# Designing a nanobody against an L7Ae-family ribosomal protein

The target is an L7Ae/L30e/S12e/Gadd45 family ribosomal protein from Lactobacillaceae.

Target sequence: MNKQKIINFLGIATKASKIITGTELVGNAVAGGKAKLVLVSLDISERSLKDIVNKTDYYQVPMYQVLTDEEIMLATGKNRKLIAITDVGIAKKFKELIN

Starting nanobody, numbered sequentially along the chain: QVQLVESGGGLVQAGGSLRLSCAVSGRTFSVLIVGWFRQAPGKEREFVAGIIWVTGKTYVADSAKGRFTISRDNAKNSVYLQMDSLKPEDTALYYCAAMLLLDPGARYNPEEYDYWGQGTQVTVSS

Modelled complex:
Amino acid sequence: MNKQKIINFLGIATKASKIITGTELVGNAVAGGKAKLVLVSLDISERSLKDIVNKTDYYQVPMYQVLTDEEIMLATGKNRKLIAITDVGIAKKFKELIN
Amino acid sequence: QVQLVESGGGLVQAGGSLRLSCAVSGRTFSVLIVGWFRQAPGKEREFVAGIIWVTGKTYVADSAKGRFTISRDNAKNSVYLQMDSLKPEDTALYYCAAMLLLDPGARYNPEEYDYWGQGTQVTVSS
Repeated sequence: MNKQKIINFLGIATKASKIITGTELVGNAVAGGKAKLVLVSLDISERSLKDIVNKTDYYQVPMYQVLTDEEIMLATGKNRKLIAITDVGIAKKFKELIN
Repeated sequence: QVQLVESGGGLVQAGGSLRLSCAVSGRTFSVLIVGWFRQAPGKEREFVAGIIWVTGKTYVADSAKGRFTISRDNAKNSVYLQMDSLKPEDTALYYCAAMLLLDPGARYNPEEYDYWGQGTQVTVSS
């Protein structure tokens, strides 16, 4: 796993408008089928982690916990705990970069 | 980083019981799935049981259903595999593994697990 490649690619996905951020918006994207993959901050609280894991498990959406708050800020320009990737191709590439 | 240490293996007679332990250290609140796999000589690693760390939801391989139970102890940062009604066919090196990925299609596949323990031997005699 190369974190710099993941950060750079998240920046690309952000510029392409292929992400949704924010707890409620990501939760809605998971439930509504728009979220193809969810990135969760390493710095998320246990309570928030339980909430999103319940949703991603129920709706069978892949979820990764690989970036810190700081790394997400570097990539997206936003202080966010949850990022939904809405494009299938971009989500597939994230899975390859993480594995 | 996540580190996993198995213990509790040994020799037991058929029909007996063993409890395996997996001590999880590092970023334990960020570990998403902990699974048990086993590998008999000359065979590939196969899934036995798994637990989603933060929710406690479990899933067990068909070969182990009704005989094996997976659980966790948050206070001790440990995952347990209770093995009852053991058969000689259960003889294997048992591994604890963890993945940071919650992908329903990936949870049974050893190639998707990022962290592995060293294994603990279980031998079931006739």

All structures and binding effects described here are computed, not measured.

## Mutant 1

What do S30T, V54E and R107K do together? Binder Ser30 grazes target Gln65, Val54 packs against target Leu49, Lys50 and Val53, and Arg107 forms a salt bridge with target Asp57.

Prediction: Binding is computed to be weaker, and the pose is uncertain. Placing a charge on a largely nonpolar patch may be costly, but no mutation is tested alone. The starting design remains the current lead.

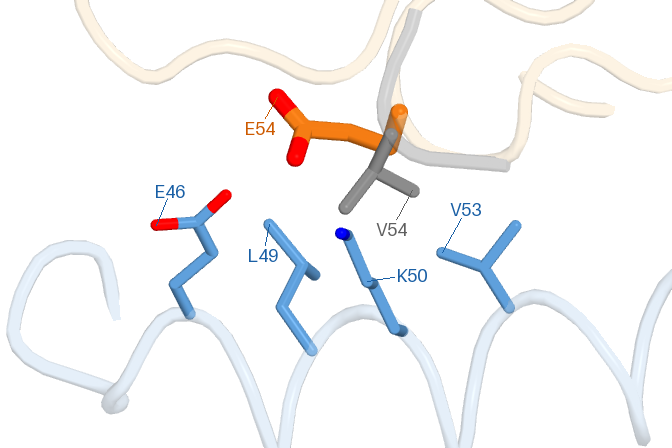
V54E beside target Leu49, Lys50 and Val53, with the old side chain gray, the new one orange and target residues blue. Throughout, dashed lines are the polar contacts of just the one model drawn; some don't hold up in repeat predictions, and the text doesn't count them.

## Mutant 2

How does the nanobody respond to L32Y with L101N? Leu32 in CDR1 rests on target Met63, and Leu101 in CDR3 on target Tyr64.

Prediction: The modelled interface improves, making this the current lead. Tyr32 packs against and hydrogen-bonds to target Asp57, while Asn101 keeps the Tyr64 contact. Binder Tyr59 also gains a hydrogen bond to that aspartate, and Phe29 reaches target Leu42. Hydroxyls suit a carboxylate, which may explain the gain, though either mutation could contribute.

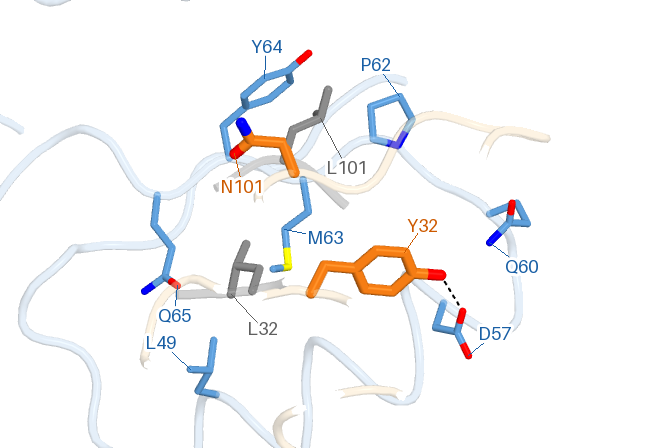
L32Y and L101N with target Asp57, Met63 and Tyr64.

## Mutant 3

What follows from Y32W, L102I and R107K? Tyr32 and Arg107 both engage target Asp57. Leu102 lies against target Thr56, Asp57 and Gln60 and shares a backbone hydrogen bond with Met63.

Prediction: Predicted affinity is much lower, with no reliable pose. Disturbing three partners of Asp57 at once is a plausible cause.

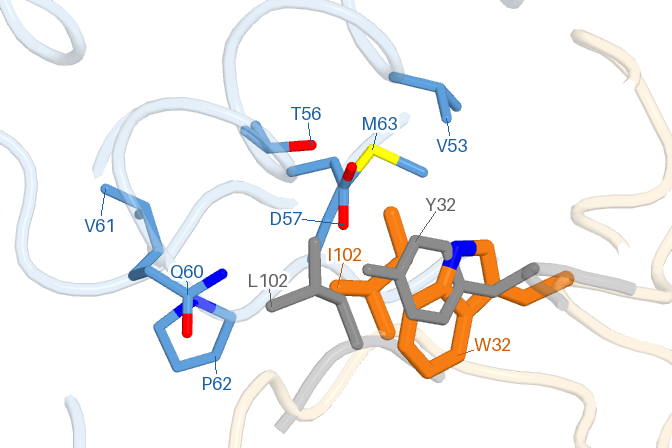
Y32W and L102I near target Thr56, Asp57 and Met63.

## Mutant 4

What does L102F do? It enlarges the leucine that sits on target Thr56, Asp57 and Gln60.

Prediction: Predicted binding is essentially unchanged, and the current lead keeps Leu102. The ring leaves Thr56 and adds target Val61 and Pro62, while the backbone bond to Met63 survives. The site seems to accommodate either hydrophobic residue.

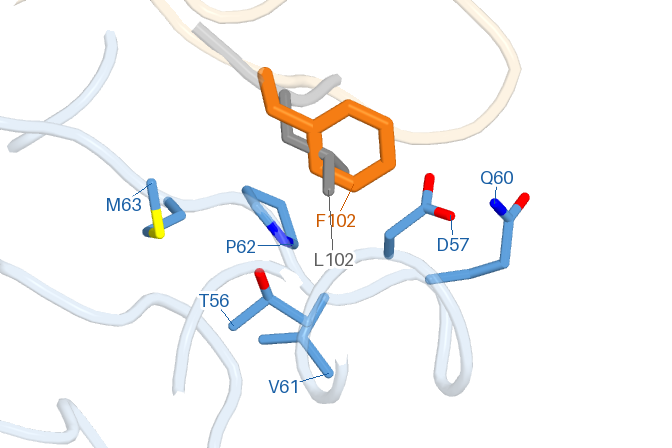
L102F among target Asp57, Gln60, Val61 and Pro62.

## Mutant 5

What is the effect of F29L? Phe29 in CDR1 packs against target Leu42.

Prediction: Predicted affinity is much higher, and this becomes the current lead. Leu29 settles against target Glu46 and Leu49 instead. A flexible aliphatic side chain probably fits this helix surface more closely than a flat ring.

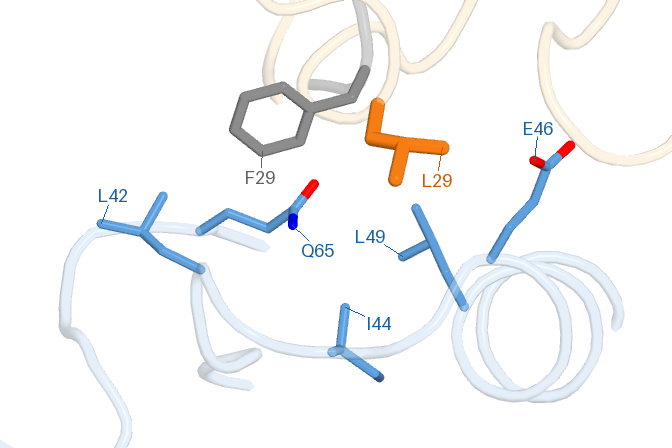
F29L near target Leu42, Glu46 and Leu49.

## Mutant 6

How do K57R and L100Q fare? Binder Lys57 in CDR2 pairs with target Asp57, while Leu100 makes no lasting target contact.

Prediction: The pair is computed to be strongly unfavorable. Arg57 keeps the salt bridge and Gln100 stays off the target, so the contacts explain little. Leu100 may help shape CDR3.

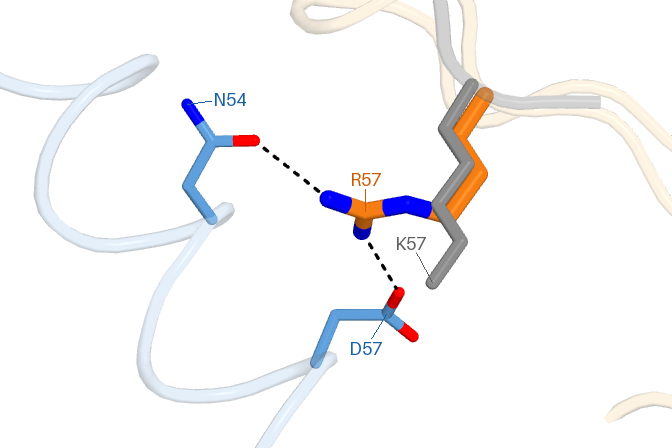
K57R with target Asn54 and Asp57.

## Mutant 7

What happens with G105R? The backbone of Gly105 in CDR3 hydrogen-bonds to target Gln60.

Prediction: The modelled interface deteriorates sharply. Arg105 only brushes Gln60, and binder Leu102 loses its contact there. The loop may need glycine's small size or backbone freedom.

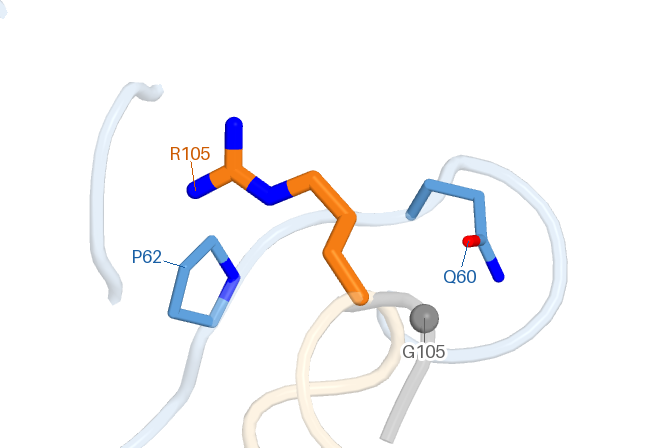
G105R beside target Gln60 and Pro62.

## Mutant 8

What does R27V change? Arg27 in CDR1 makes only a glancing contact with target Leu42.

Prediction: Predicted binding is far weaker. Val27 stays clear of the target, Leu29 loses target Glu46, and Tyr32 lets go of target Asp57. Arg27 may therefore help position CDR1.

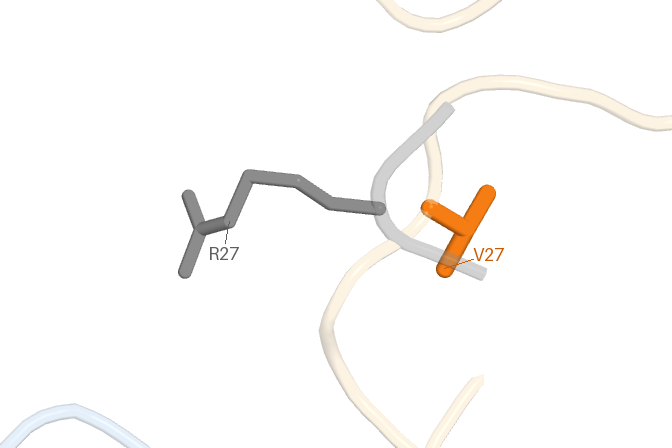
R27V, with the old binder laid onto the new pose and no target residue close enough to draw.

## Mutant 9

What comes of Y59S? Tyr59 in CDR2 hydrogen-bonds to target Asp57.

Prediction: Affinity is predicted to be much lower. Ser59 has no steady target contact. It keeps a hydroxyl but presumably lacks the reach to deliver it.

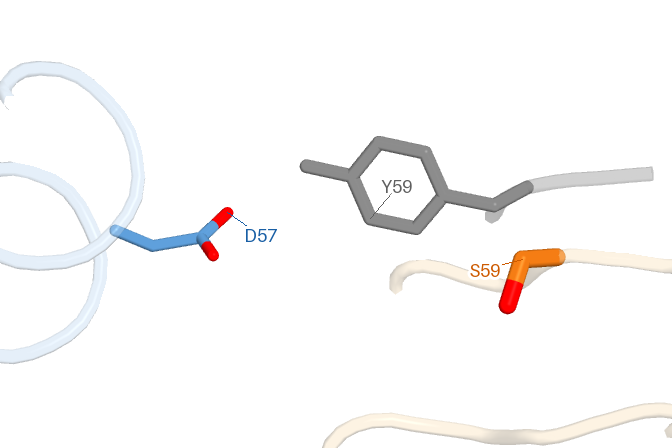
Y59S with target Asp57.

## Mutant 10

How does L29T fare? Leu29 lies against target Glu46 and Leu49.

Prediction: The mutation is computed to be highly unfavorable. Thr29 loses both contacts and merely grazes target Gln65. It is probably too short and polar for this patch.

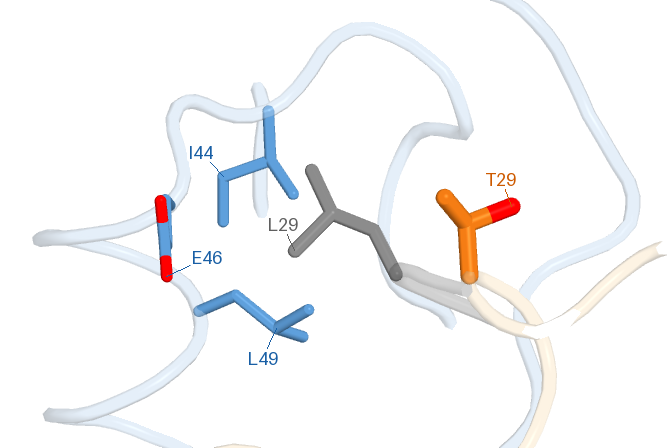
L29T near target Ile44, Glu46 and Leu49.

## Mutant 11

What is the effect of Y32T? Tyr32 both packs against and hydrogen-bonds to target Asp57.

Prediction: Predicted binding is much weaker. Thr32 leaves Asp57 and hardly reaches target Met63, while binder Leu102 and Gly105 lose target Gln60. A hydroxyl on a short side chain seems unable to replace tyrosine.

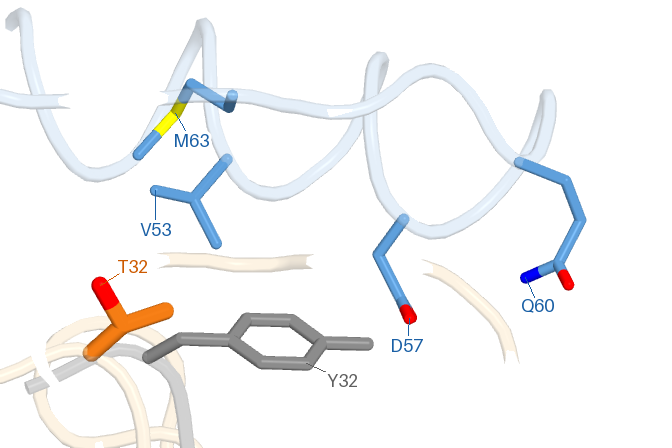
Y32T near target Val53, Asp57 and Met63.

## Mutant 12

What happens with L29I? It swaps the leucine on target Glu46 and Leu49 for its isomer.

Prediction: Predicted affinity is lower. Ile29 keeps Leu49 but loses Glu46. With size unchanged, branching nearer the backbone likely spoils the fit.

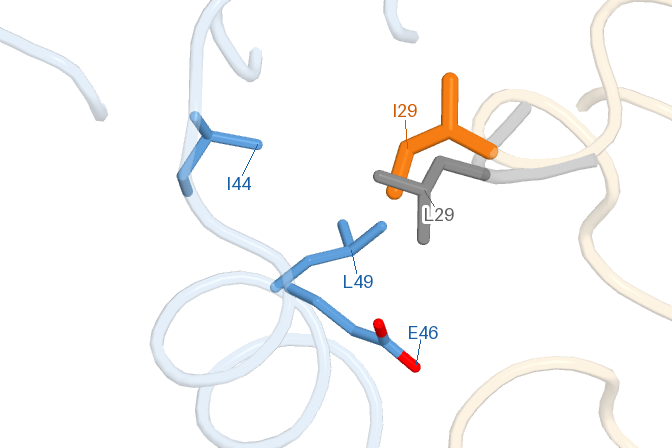
L29I beside target Glu46 and Leu49.

## Mutant 13

What do Y59D and G105D do together? Tyr59 hydrogen-bonds to target Asp57, and the Gly105 backbone to target Gln60.

Prediction: The modelled interface deteriorates badly. Both bonds disappear, and binder Asp59 may also be repelled by target Asp57. The result echoes the single mutants at these positions.

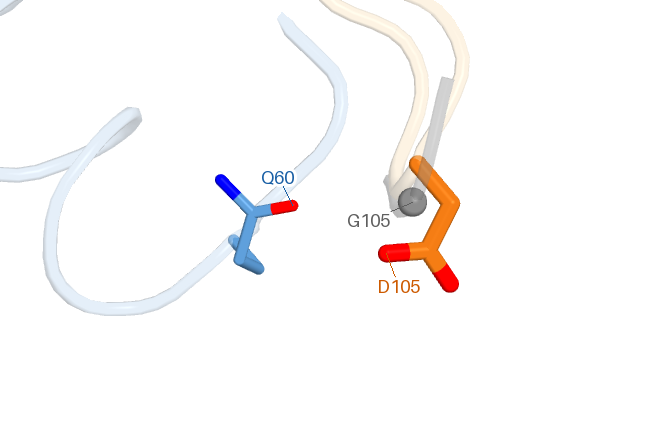
G105D beside target Gln60.

## Mutant 14

How does the interface respond to N101R? Asn101 packs against target Tyr64.

Prediction: Binding is computed to be far weaker. Arg101 adds a hydrogen bond to Tyr64, but Tyr32 moves from target Asp57 to Met63 and Gln65, and Leu29 loses target Glu46. The long side chain apparently gains its bond at the expense of CDR1.

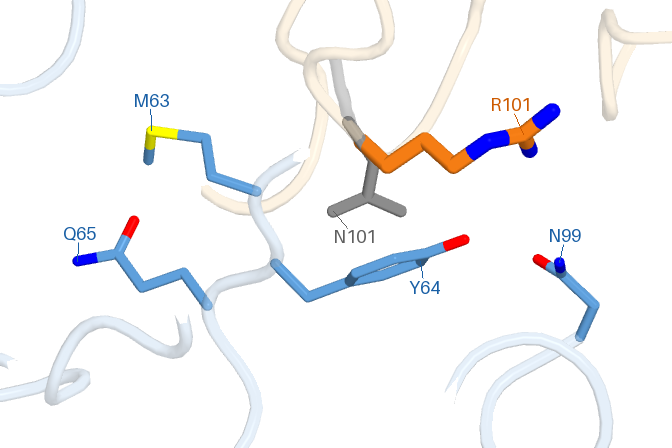
N101R near target Met63, Tyr64 and Gln65.

## Mutant 15

What does I33T do? Ile33 in CDR1 has no steady contact with the target.

Prediction: Predicted binding is weaker. Thr33 also stays off the target, but neighboring Tyr32 stops packing against target Asp57. Isoleucine may support the loop from behind.

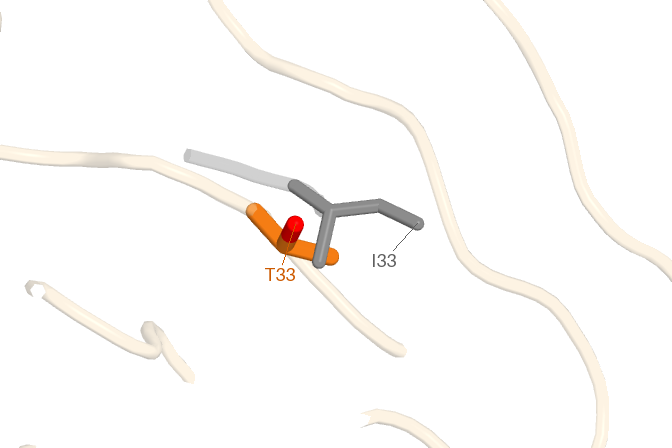
I33T, with no target residue close enough to draw.

## Mutant 16

What follows from R27Q with T55S? Arg27 brushes target Leu42, and Thr55 in CDR2 rests on target Lys50, Val53 and Asn54.

Prediction: The combination is computed to be very unfavorable. Gln27 makes no lasting contact, and Ser55 keeps only Lys50. Losing either the arginine or threonine's methyl group could be responsible.

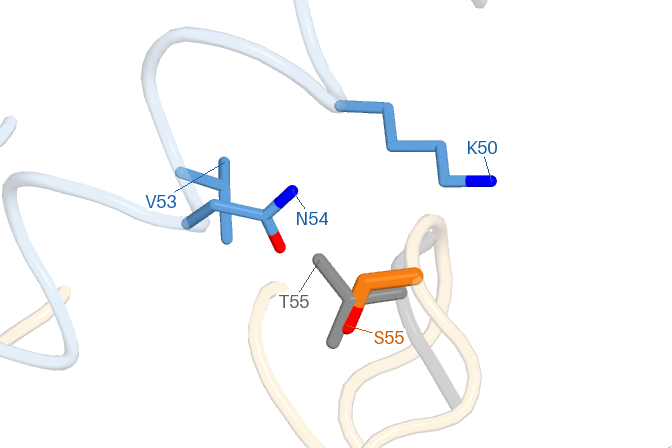
T55S against target Lys50, Val53 and Asn54.

## Mutant 17

How do R27S and L29E fare? Arg27 lightly touches target Leu42, and Leu29 covers target Glu46 and Leu49.

Prediction: Predicted affinity is far lower, and the pose cannot be trusted. Glu29 would bring a negative charge near target Glu46, though removing Arg27 may also contribute.

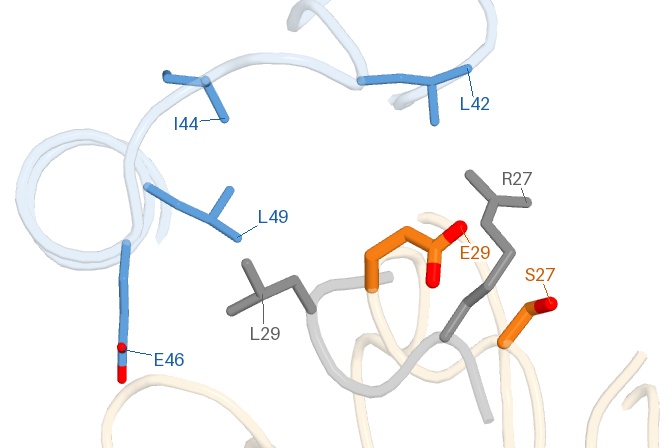
R27S and L29E near target Leu42, Glu46 and Leu49.

## Mutant 18

What happens with Y108G, N109D and E112R? All three positions lie in CDR3, and none steadily contacts the target.

Prediction: Predicted binding is stronger, and this becomes the current lead. The new residues also stay off the target. Asn101 gains a hydrogen bond to the backbone of target Gln65, while Leu102 and Gly105 lose target Gln60 and Arg107 loses its salt bridge. The loop may settle differently, but the contacts do not clearly explain the gain or single out one mutation.

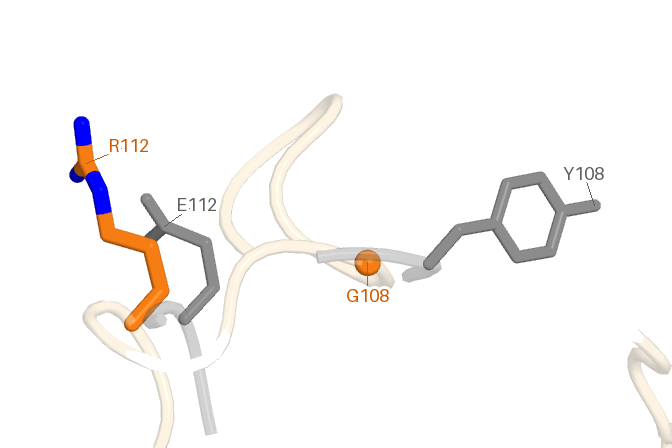
Y108G and E112R, with no target residue close enough to draw.

## The resulting design

Mutant 18 is the best overall, carrying F29L, L32Y, L101N, Y108G, N109D and E112R. Its interface is modelled with confidence, and its predicted binding is far stronger than that of the starting nanobody.

Final sequence: QVQLVESGGGLVQAGGSLRLSCAVSGRTLSVYIVGWFRQAPGKEREFVAGIIWVTGKTYVADSAKGRFTISRDNAKNSVYLQMDSLKPEDTALYYCAAMLNLDPGARGDPERYDYWGQGTQVTVSS

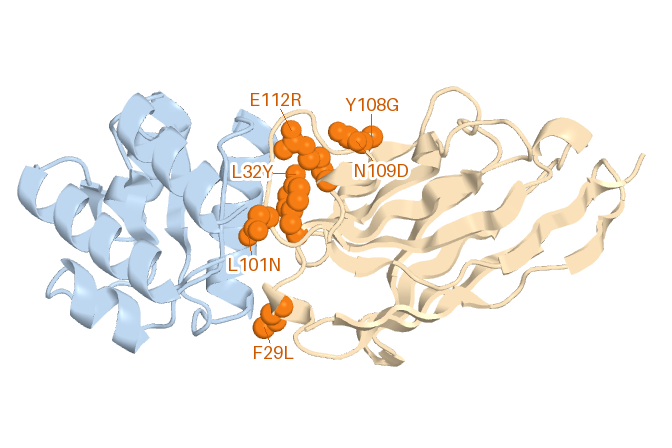
The final complex, with the target pale blue, the binder pale orange and side chains that differ from the start as orange spheres.

## What this target wants from a binder

The predictions favor a binder that surrounds target Asp57. Binder Tyr32 and Tyr59 supply hydrogen bonds with the necessary reach, Lys57 supplies a positive charge, and Ile52 packs alongside.

Along the same helix, they favor close packing by modestly sized side chains. Leucine is the best residue tried at binder position 29, against target Glu46 and Leu49. Binder Val54 and Thr55 cover the stretch from target Leu49 to Asn54.

At the target's following loop, the favored design uses Asn101 against Tyr64 and the Gln65 backbone, and Pro104 against Gln60 and Pro62. Binder position 102 takes leucine or phenylalanine and pairs its backbone with target Met63.

The predictions argue against shortening either tyrosine, placing arginine at 101, or replacing Gly105 with a charged residue. Acidic residues at 29, 54 and 59 look risky, though each is tested only in combination. Arg27 and Ile33 are worth keeping despite making little or no contact, probably because they hold CDR1 in place.